The binder covers a patch of its target, a cyanobacterial restriction endonuclease domain-containing protein, where a short helix and the edges of strands meet exposed loops. The binder is a nanobody of 113 residues.

Target: MQLSATEAQQIALEFLLQDWNIPDAISDWFVVISSRLMGQYWYIVEIGIAGLPDRWYIQVYDTGECDPNYTFVSPIKSTEIDTDLGEFPAIIAEVLSSERNSR

Starting nanobody: DVQLVESGGGLVQPGGSLRLSCAASESSISDYAIAWYRQGPGEQRELVAVITSSGTTGYADSVKGRFTISRDNAKNMVYLLMSNLRPEDTAVYYCNRNYYDPWGQGTQVTVSS

Predicted complex (target, then binder):
Amino acid sequence: MQLSATEAQQIALEFLLQDWNIPDAISDWFVVISSRLMGQYWYIVEIGIAGLPDRWYIQVYDTGECDPNYTFVSPIKSTEIDTDLGEFPAIIAEVLSSERNSR
Amino acid sequence: DVQLVESGGGLVQPGGSLRLSCAASESSISDYAIAWYRQGPGEQRELVAVITSSGTTGYADSVKGRFTISRDNAKNMVYLLMSNLRPEDTAVYYCNRNYYDPWGQGTQVTVSS
Repeated sequence: MQLSATEAQQIALEFLLQDWNIPDAISDWFVVISSRLMGQYWYIVEIGIAGLPDRWYIQVYDTGECDPNYTFVSPIKSTEIDTDLGEFPAIIAEVLSSERNSR
Repeated sequence: DVQLVESGGGLVQPGGSLRLSCAASESSISDYAIAWYRQGPGEQRELVAVITSSGTTGYADSVKGRFTISRDNAKNMVYLLMSNLRPEDTAVYYCNRNYYDPWGQGTQVTVSS
């Protein structure tokens, strides 16, 4: 059974929210940017944070499973101080600090 | 596509206030997060503030406590209320839905005595 783009987008989003234990009240900070069908078998879903250049690229297979080895990319250099996150919800700032520093 | 037009900039003295407007003309913005960015002379574009579709906000350190982002979905507008302005706030201000979307013309804010 082949997933639709909308289904793949929702699966990838839910995977990322669950991976970081994001509360429902904060979930709209995560934004699906795009999805791309690779051949005819799986999607790459691009997810970002509202207003920010950071991106996740998550593979969603036609089985509805996500590859846990997703790619995270950011033009913001790894630092212990993220001045662009000054007054953001704490969990969003924590997620981005962790991802920016672990790459 | 959503087209956004910035307005409300001008010349203001330090300590003054301005309200910038981000107007959408073609499509509703109620389902989108909208952000304000600025770029000073010879500087890189930096995030100033963001408001999500549900109205949750985020601010850069440089403006927290002084700037307020808000939205009026009925009017298809997002605003940036800037208070206690400093010369360092001098920049062209842009609003956008997505960080990598093409910028509009922006609106110039100049803070000078």

The structures and binding outcomes here all come from computation, not experiment. Residues are numbered sequentially along each chain, not by an antibody scheme.

On the target, the helix presents Asp28 and Trp29, one loop runs from Ala50 to Pro53, strands carry Ile33 and Arg55, and another loop supplies Glu87 and Phe88. Every mutation is in the nanobody, and each mutant is compared with the reference, the best design so far, beginning with the starting sequence.

## Positions 54, 99 and 100

Do Ser54Thr, Tyr99Thr and Tyr100Gly together raise, lower or preserve binding? They lower it sharply, by prediction, and the mutant cannot be placed reliably. In the reference, Ser54 hydrogen-bonds to the target's Asp28, while the two CDR3 tyrosines cover its Leu52, Pro53 and Arg55. Losing both rings is a plausible cause, though no mutation is isolated.

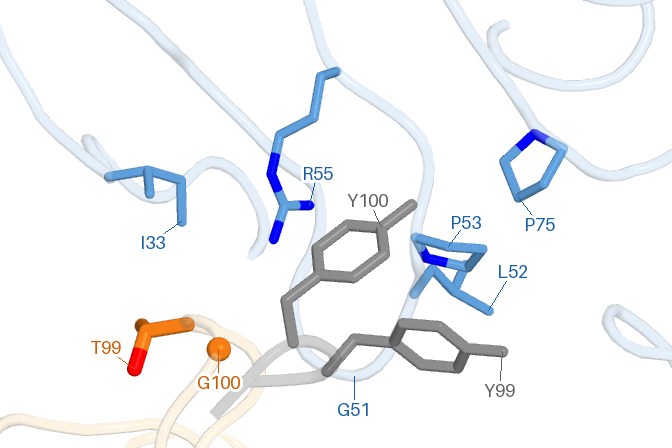
Tyr100Gly and Tyr99Thr, overlaid on the reference pose near the target's Leu52, Pro53 and Arg55, with old side chains gray, new ones orange and target residues blue. Throughout, dashed lines are the polar contacts of just the one model drawn; a bond that most other predictions lack is treated as absent in the text.

## Position 35

How does Ala35Asn rate as a modification? Most likely very harmful to predicted binding. This CDR1 alanine only grazes the target's Gly51, whereas asparagine presses against it and hydrogen-bonds to its backbone. The added contacts do not explain the loss; burying a larger, polar group may cost more than the bond repays.

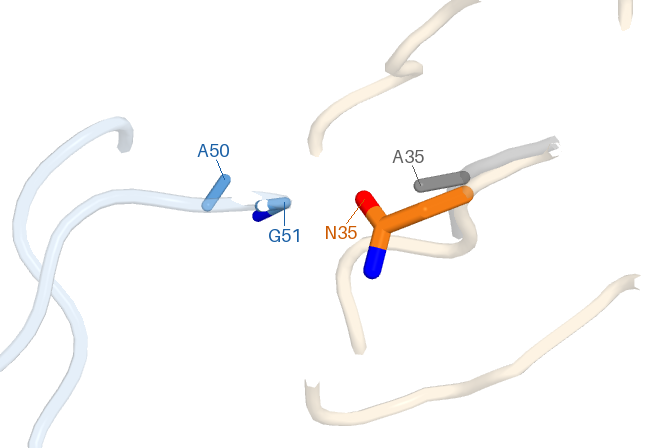
Ala35Asn beside the target's Ala50 and Gly51.

## Positions 56, 57 and 100

Would Thr56Glu, Thr57Gly and Tyr100Val make the binder better or worse? Much worse, the prediction says, with no dependable arrangement for the complex. Thr56 had rested on the target's Trp29, with Thr57 at the fringe. Valine lacks the reach and hydroxyl of Tyr100, which bonded to the target's Pro53 backbone, but any of the three mutations could contribute.

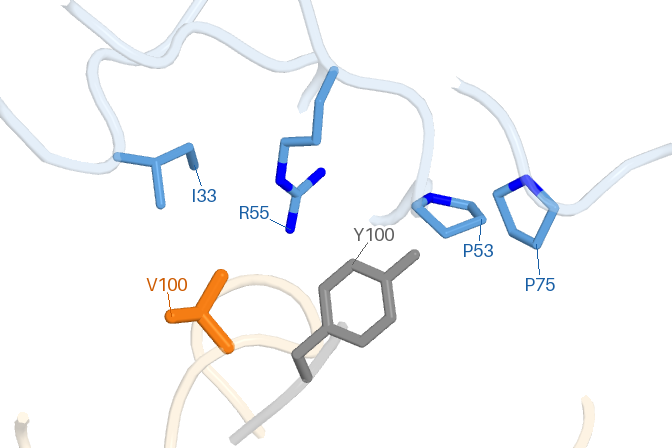
Tyr100Val near the target's Ile33, Pro53 and Arg55.

## Positions 50, 56 and 57

Where does the mutant with Val50Thr, Thr56Ser and Thr57Val land relative to the reference? Below it in predicted binding. In CDR2, Thr50 and Ser56 gain hydrogen bonds to the target's Glu87 and Asp28, respectively, while Val57 stays peripheral. However, position 50 loses the target's Gly51 and Phe88, and backbone bonds from the binder's Ser54 and Tyr59 disappear. Trading nonpolar contact for polar bonds may be a poor exchange here.

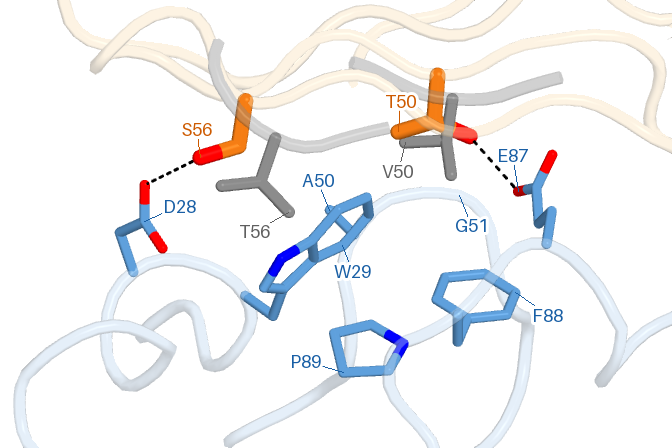
Val50Thr and Thr56Ser among the target's Asp28, Trp29, Glu87 and Phe88.

## Position 100

How would Tyr100His change engagement with the target? It greatly weakens the predicted engagement, leaving the binding geometry uncertain. Tyrosine lay against the target's Pro53 and Arg55 and bonded to the Pro53 backbone. Histidine is aromatic too, but shorter and more polar, so a ring alone seems insufficient.

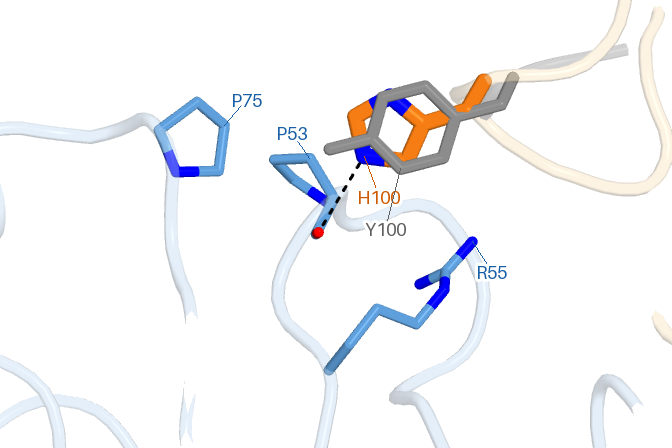
Tyr100His next to the target's Pro53, Arg55 and Pro75.

## Position 58

Does Gly58Ala help, hurt or make no difference? It helps predicted binding, and this mutant becomes the reference. Glycine hardly reached the target's Trp29 and Phe88, but alanine's methyl group nestles against both, probably filling a small hydrophobic gap. Nearby, the binder's Tyr59 lets go of the target's Glu87, which now forms a salt bridge with framework Lys64, although it also sits near the like-charged Asp61 of the binder.

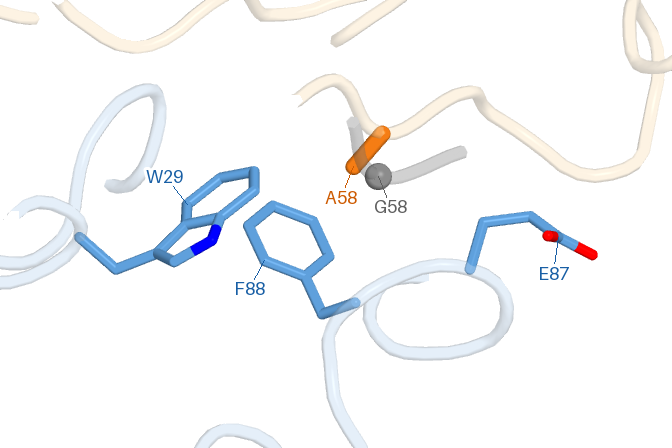
Gly58Ala by the target's Trp29, Glu87 and Phe88.

## Positions 53, 54 and 99

What do Ser53Tyr, Ser54Pro and Tyr99Phe do to binding? They are predicted to lower it steeply, and no trustworthy complex emerges. Ser53 had only skirted the target's Asp28, but Ser54 held it through both side chain and backbone. Proline has neither a hydroxyl nor a backbone NH, making it a suspect. The added bulk at 53 and the hydroxyl lost from Tyr99, over the target's Leu52 and Pro53, may also matter.

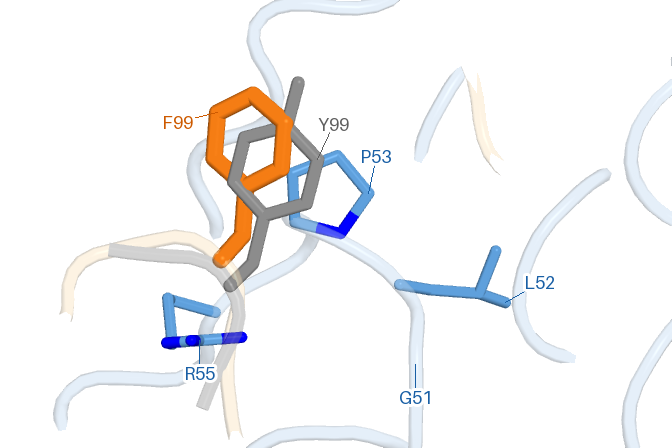
Tyr99Phe near the target's Gly51, Leu52 and Pro53.

## Position 35 again

How does Ala35Asn rate with Ala58 in place? Most likely harmful, according to the model. Asparagine again turns a faint contact into a hydrogen bond with the target's Gly51 backbone, but framework Tyr37 no longer lies snugly against that glycine. This suggests that it crowds an already occupied spot.

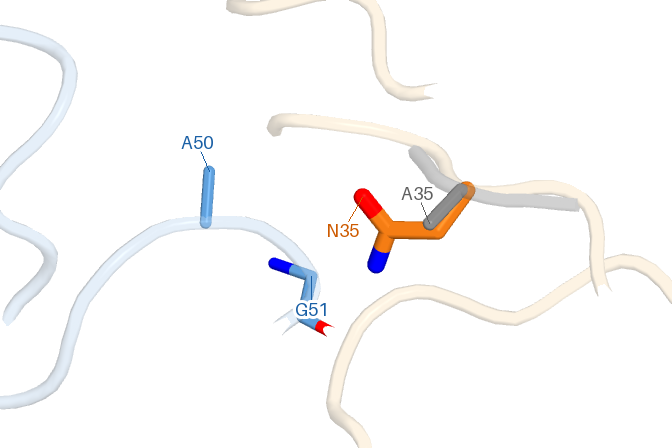
Ala35Asn with the target's Ala50 and Gly51.

## Position 53

Would Ser53Asn make the binder better or worse? Neither, as far as the prediction can tell, so it is not kept. Both side chains merely brush the target's Asp28, which suggests that this edge of CDR2 tolerates a modest polar swap.

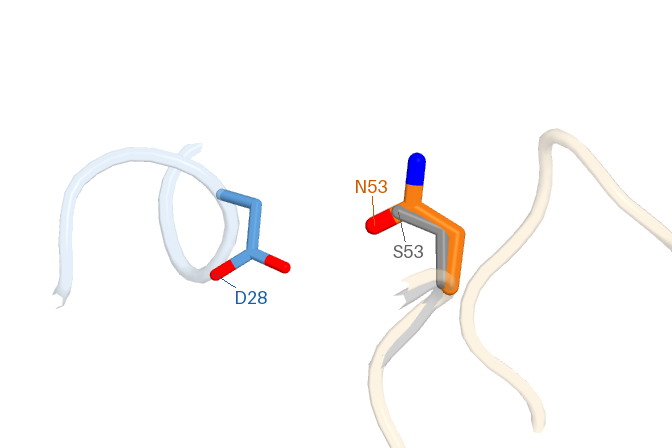
Ser53Asn beside the target's Asp28.

## Position 98

Where does the Asn98Leu mutant land? Far below the reference in predicted binding, without a well-defined docking position. In the reference, this CDR3 asparagine makes only light contact with the target's Ile33 and Arg55, too little to explain the drop. Leucine may fit poorly or disturb the loop that presents the binder's tyrosines.

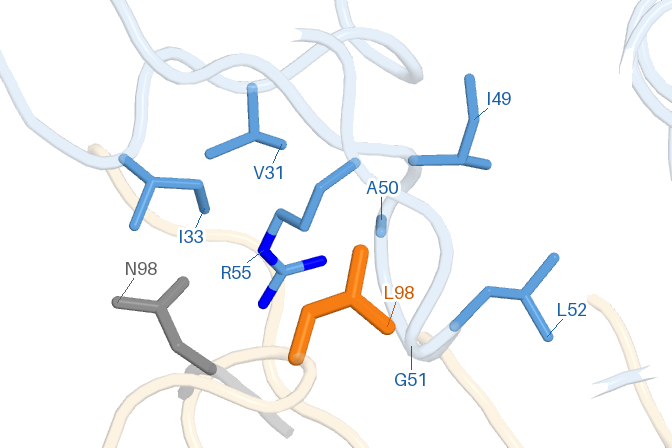
Asn98Leu, overlaid on the reference pose near the target's Val31, Ile33 and Arg55.

## Position 56

How would Thr56Gly change engagement? It strengthens the modelled engagement, and the mutant takes over as the reference. Position 56 gives up most of its contact with the target's Trp29, while the binder's Ser53 gains a hydrogen bond to the target's Asp28. Glycine's flexibility may let CDR2 settle more comfortably against the helix.

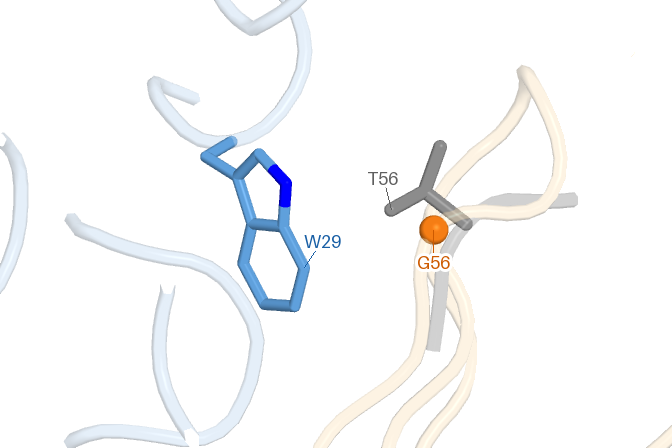
Thr56Gly next to the target's Trp29.

## Position 57

Is Thr57Ile helpful, hurtful or neutral? About neutral for predicted binding, and the reference stands. Either residue just skims the target's Trp29 and Glu87, so the added hydrophobicity probably has little to act on. The binder's Ala33 and Thr52 lose some contact, at no evident cost.

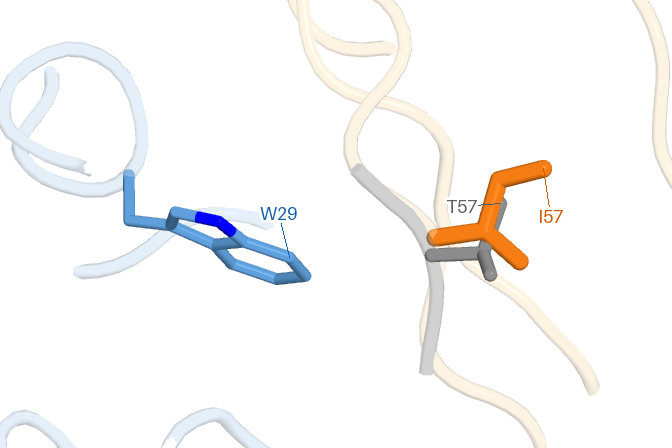
Thr57Ile near the target's Trp29.

## Position 98 again

Does Asn98Gly raise, lower or preserve binding? It lowers predicted binding. In the current reference, Asn98 leans on the target's Ile33, whereas glycine keeps no lasting contact. Given the result with leucine, asparagine's particular size and polarity may suit this site or help shape CDR3.

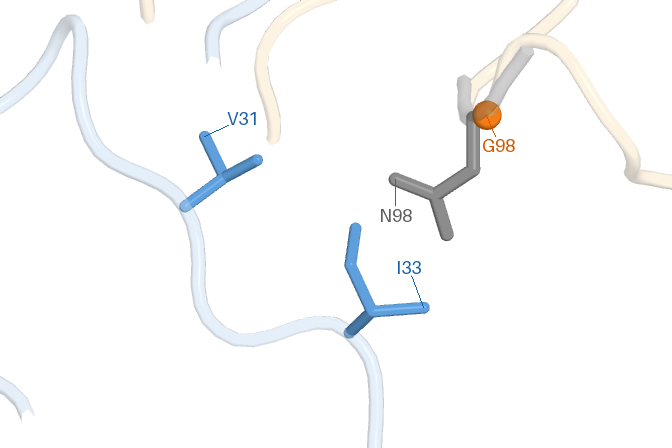
Asn98Gly by the target's Val31 and Ile33.

## Positions 33, 50 and 52

How do Ala33Tyr, Val50Tyr and Thr52Phe rate together? Most likely very harmful: predicted binding falls far, and the model finds no convincing fit. The original, compact residues sit close against the target, Ala33 on Ala50, Val50 among Trp29, Ala50, Gly51 and Phe88, and Thr52 on Asp28 and Trp29. Three aromatic rings probably overfill this space, though their separate effects are unknown.

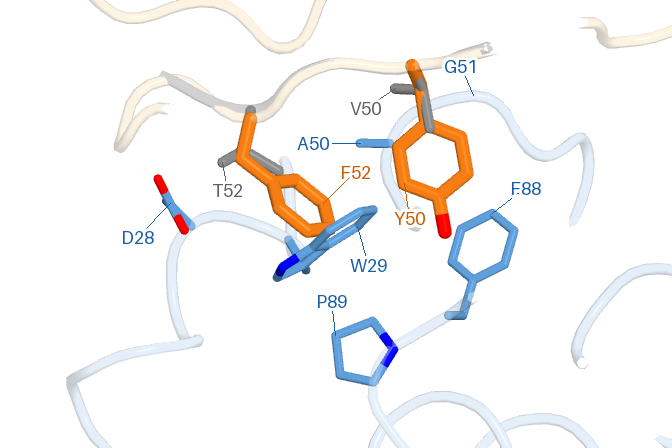
Val50Tyr and Thr52Phe, overlaid on the reference pose around the target's Asp28, Trp29, Ala50 and Phe88.

## Position 58 again

Would Ala58Arg make the binder better or worse? Much worse, by prediction. Arginine keeps alanine's contacts with the target's Trp29 and Phe88, reaches Glu87, and bonds to the backbones of Asp84 and Gly86. Yet the binder's Val50 loses the target's Gly51 and Phe88, and its Ala33 loses the target's Ala50. The long side chain seems to wedge the central surfaces apart.

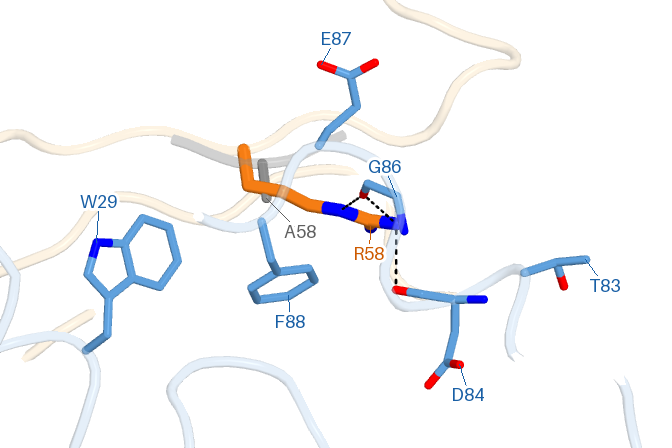
Ala58Arg among the target's Trp29, Asp84, Gly86, Glu87 and Phe88.

## Positions 52, 53 and 57

Where does the mutant with Thr52Val, Ser53Lys and Thr57Ile land? Above the reference in predicted binding, so all three mutations are carried forward. Val52 gives up threonine's hydrogen bond to the target's Asp28 but still nestles against Asp28 and Trp29. Lys53 lies along Asp28 and bonds to it through the backbone, while Ile57 remains marginal.

Elsewhere, the binder's Ala58 picks up the target's Glu87, and Tyr100 gains contact with its Ile33 and a hydrogen bond to its Arg55, while the binder's Ala33 and Tyr99 lose some contact. Thr57Ile was neutral alone, which points toward the other two mutations without separating them.

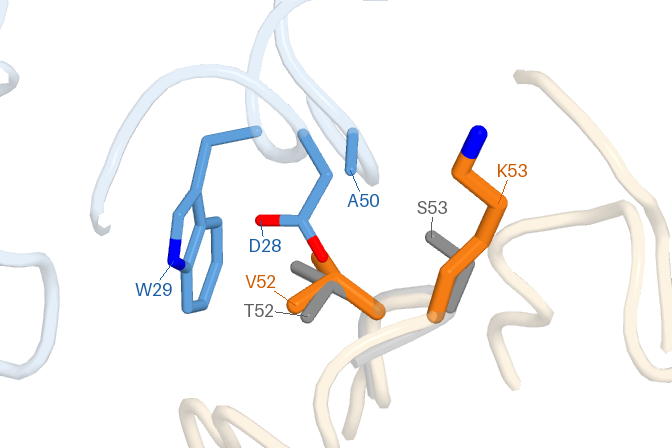
Thr52Val and Ser53Lys beside the target's Asp28, Trp29 and Ala50.

## Glycine at position 58

How would Ala58Gly change engagement? It weakens the computed engagement greatly. Without the methyl group, position 58 has only glancing contact with the target's Trp29, Glu87 and Phe88, and the binder's Tyr100 loses its new hold on the target's Ile33 and its bond to Arg55. The reversal supports the idea that alanine fills a gap and steadies the whole interface.

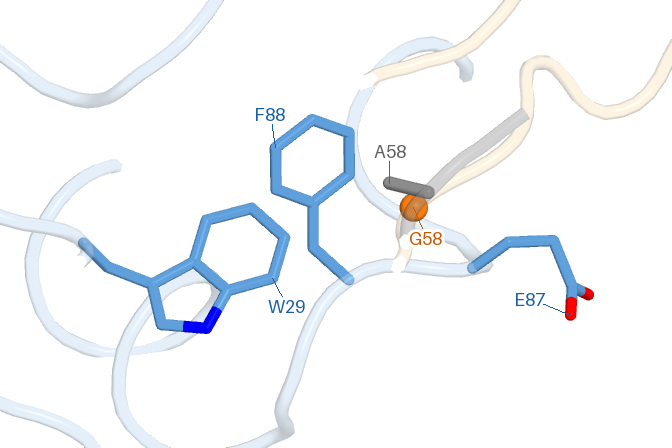
Ala58Gly by the target's Trp29, Glu87 and Phe88.

## Lysine at position 35

Does Ala35Lys help, hurt or make no difference? It hurts predicted binding badly, and the mutant has no reliable placement. Alanine sat just within reach of the target's Gly51. As with asparagine, a larger polar side chain appears unwelcome there, and lysine may also bury a charge.

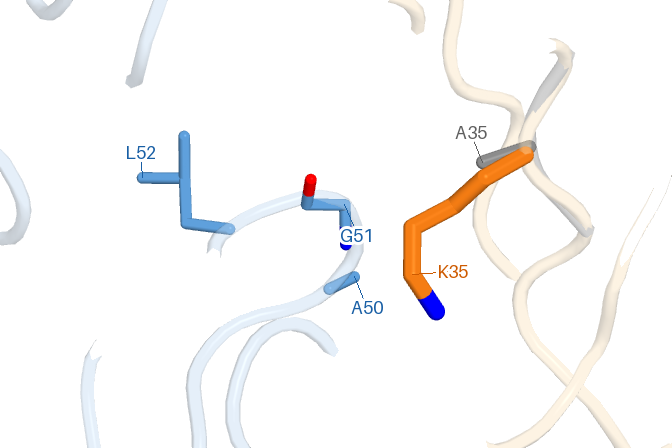
Ala35Lys, overlaid on the reference pose near the target's Ala50, Gly51 and Leu52.

## Histidine at position 58

Does Ala58His raise, lower or preserve binding? It is predicted to lower it greatly. Histidine touches the same target residues as alanine, Trp29, Glu87 and Phe88, but the binder's Val50 loses the target's Gly51 and Phe88, just as with arginine. The gap seems to suit a methyl group and little more.

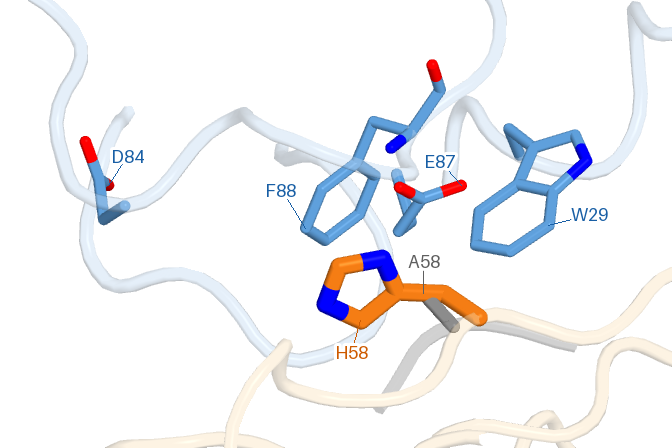
Ala58His among the target's Trp29, Asp84, Glu87 and Phe88.

## What the target wants

The best design carries Thr52Val, Ser53Lys, Thr56Gly, Thr57Ile and Gly58Ala, all in CDR2. Its interface is modelled with confidence, and its predicted binding is far better than that of the start.

Final nanobody: DVQLVESGGGLVQPGGSLRLSCAASESSISDYAIAWYRQGPGEQRELVAVIVKSGGIAYADSVKGRFTISRDNAKNMVYLLMSNLRPEDTAVYYCNRNYYDPWGQGTQVTVSS

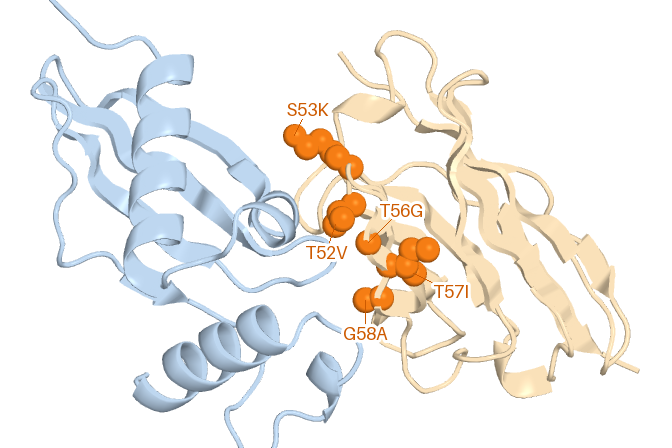
The whole final complex, with the target pale blue, the binder pale orange and side chains that differ from the start as orange spheres.

The predictions favor compact nonpolar side chains around the target's Trp29 and Phe88: valine at binder positions 50 and 52 and, most clearly, alanine at 58, where glycine seems too small and histidine and arginine too large. Glycine is favored at 56, while 57 accepts threonine or isoleucine. The target's Asp28 is held by hydrogen bonds from the binder's Ser54 and the backbone of Lys53, and its Glu87 pairs with the binder's Lys64.

Along the target's Gly51 to Pro53 loop, the favored design keeps framework Tyr37 and Leu47, with Asn98, Tyr99 and especially Tyr100 in CDR3. The predictions argue against larger polar residues at 35, leucine or glycine at 98, shorter side chains at 100, and extra hydrogen bonds that come at the expense of a close fit in the center.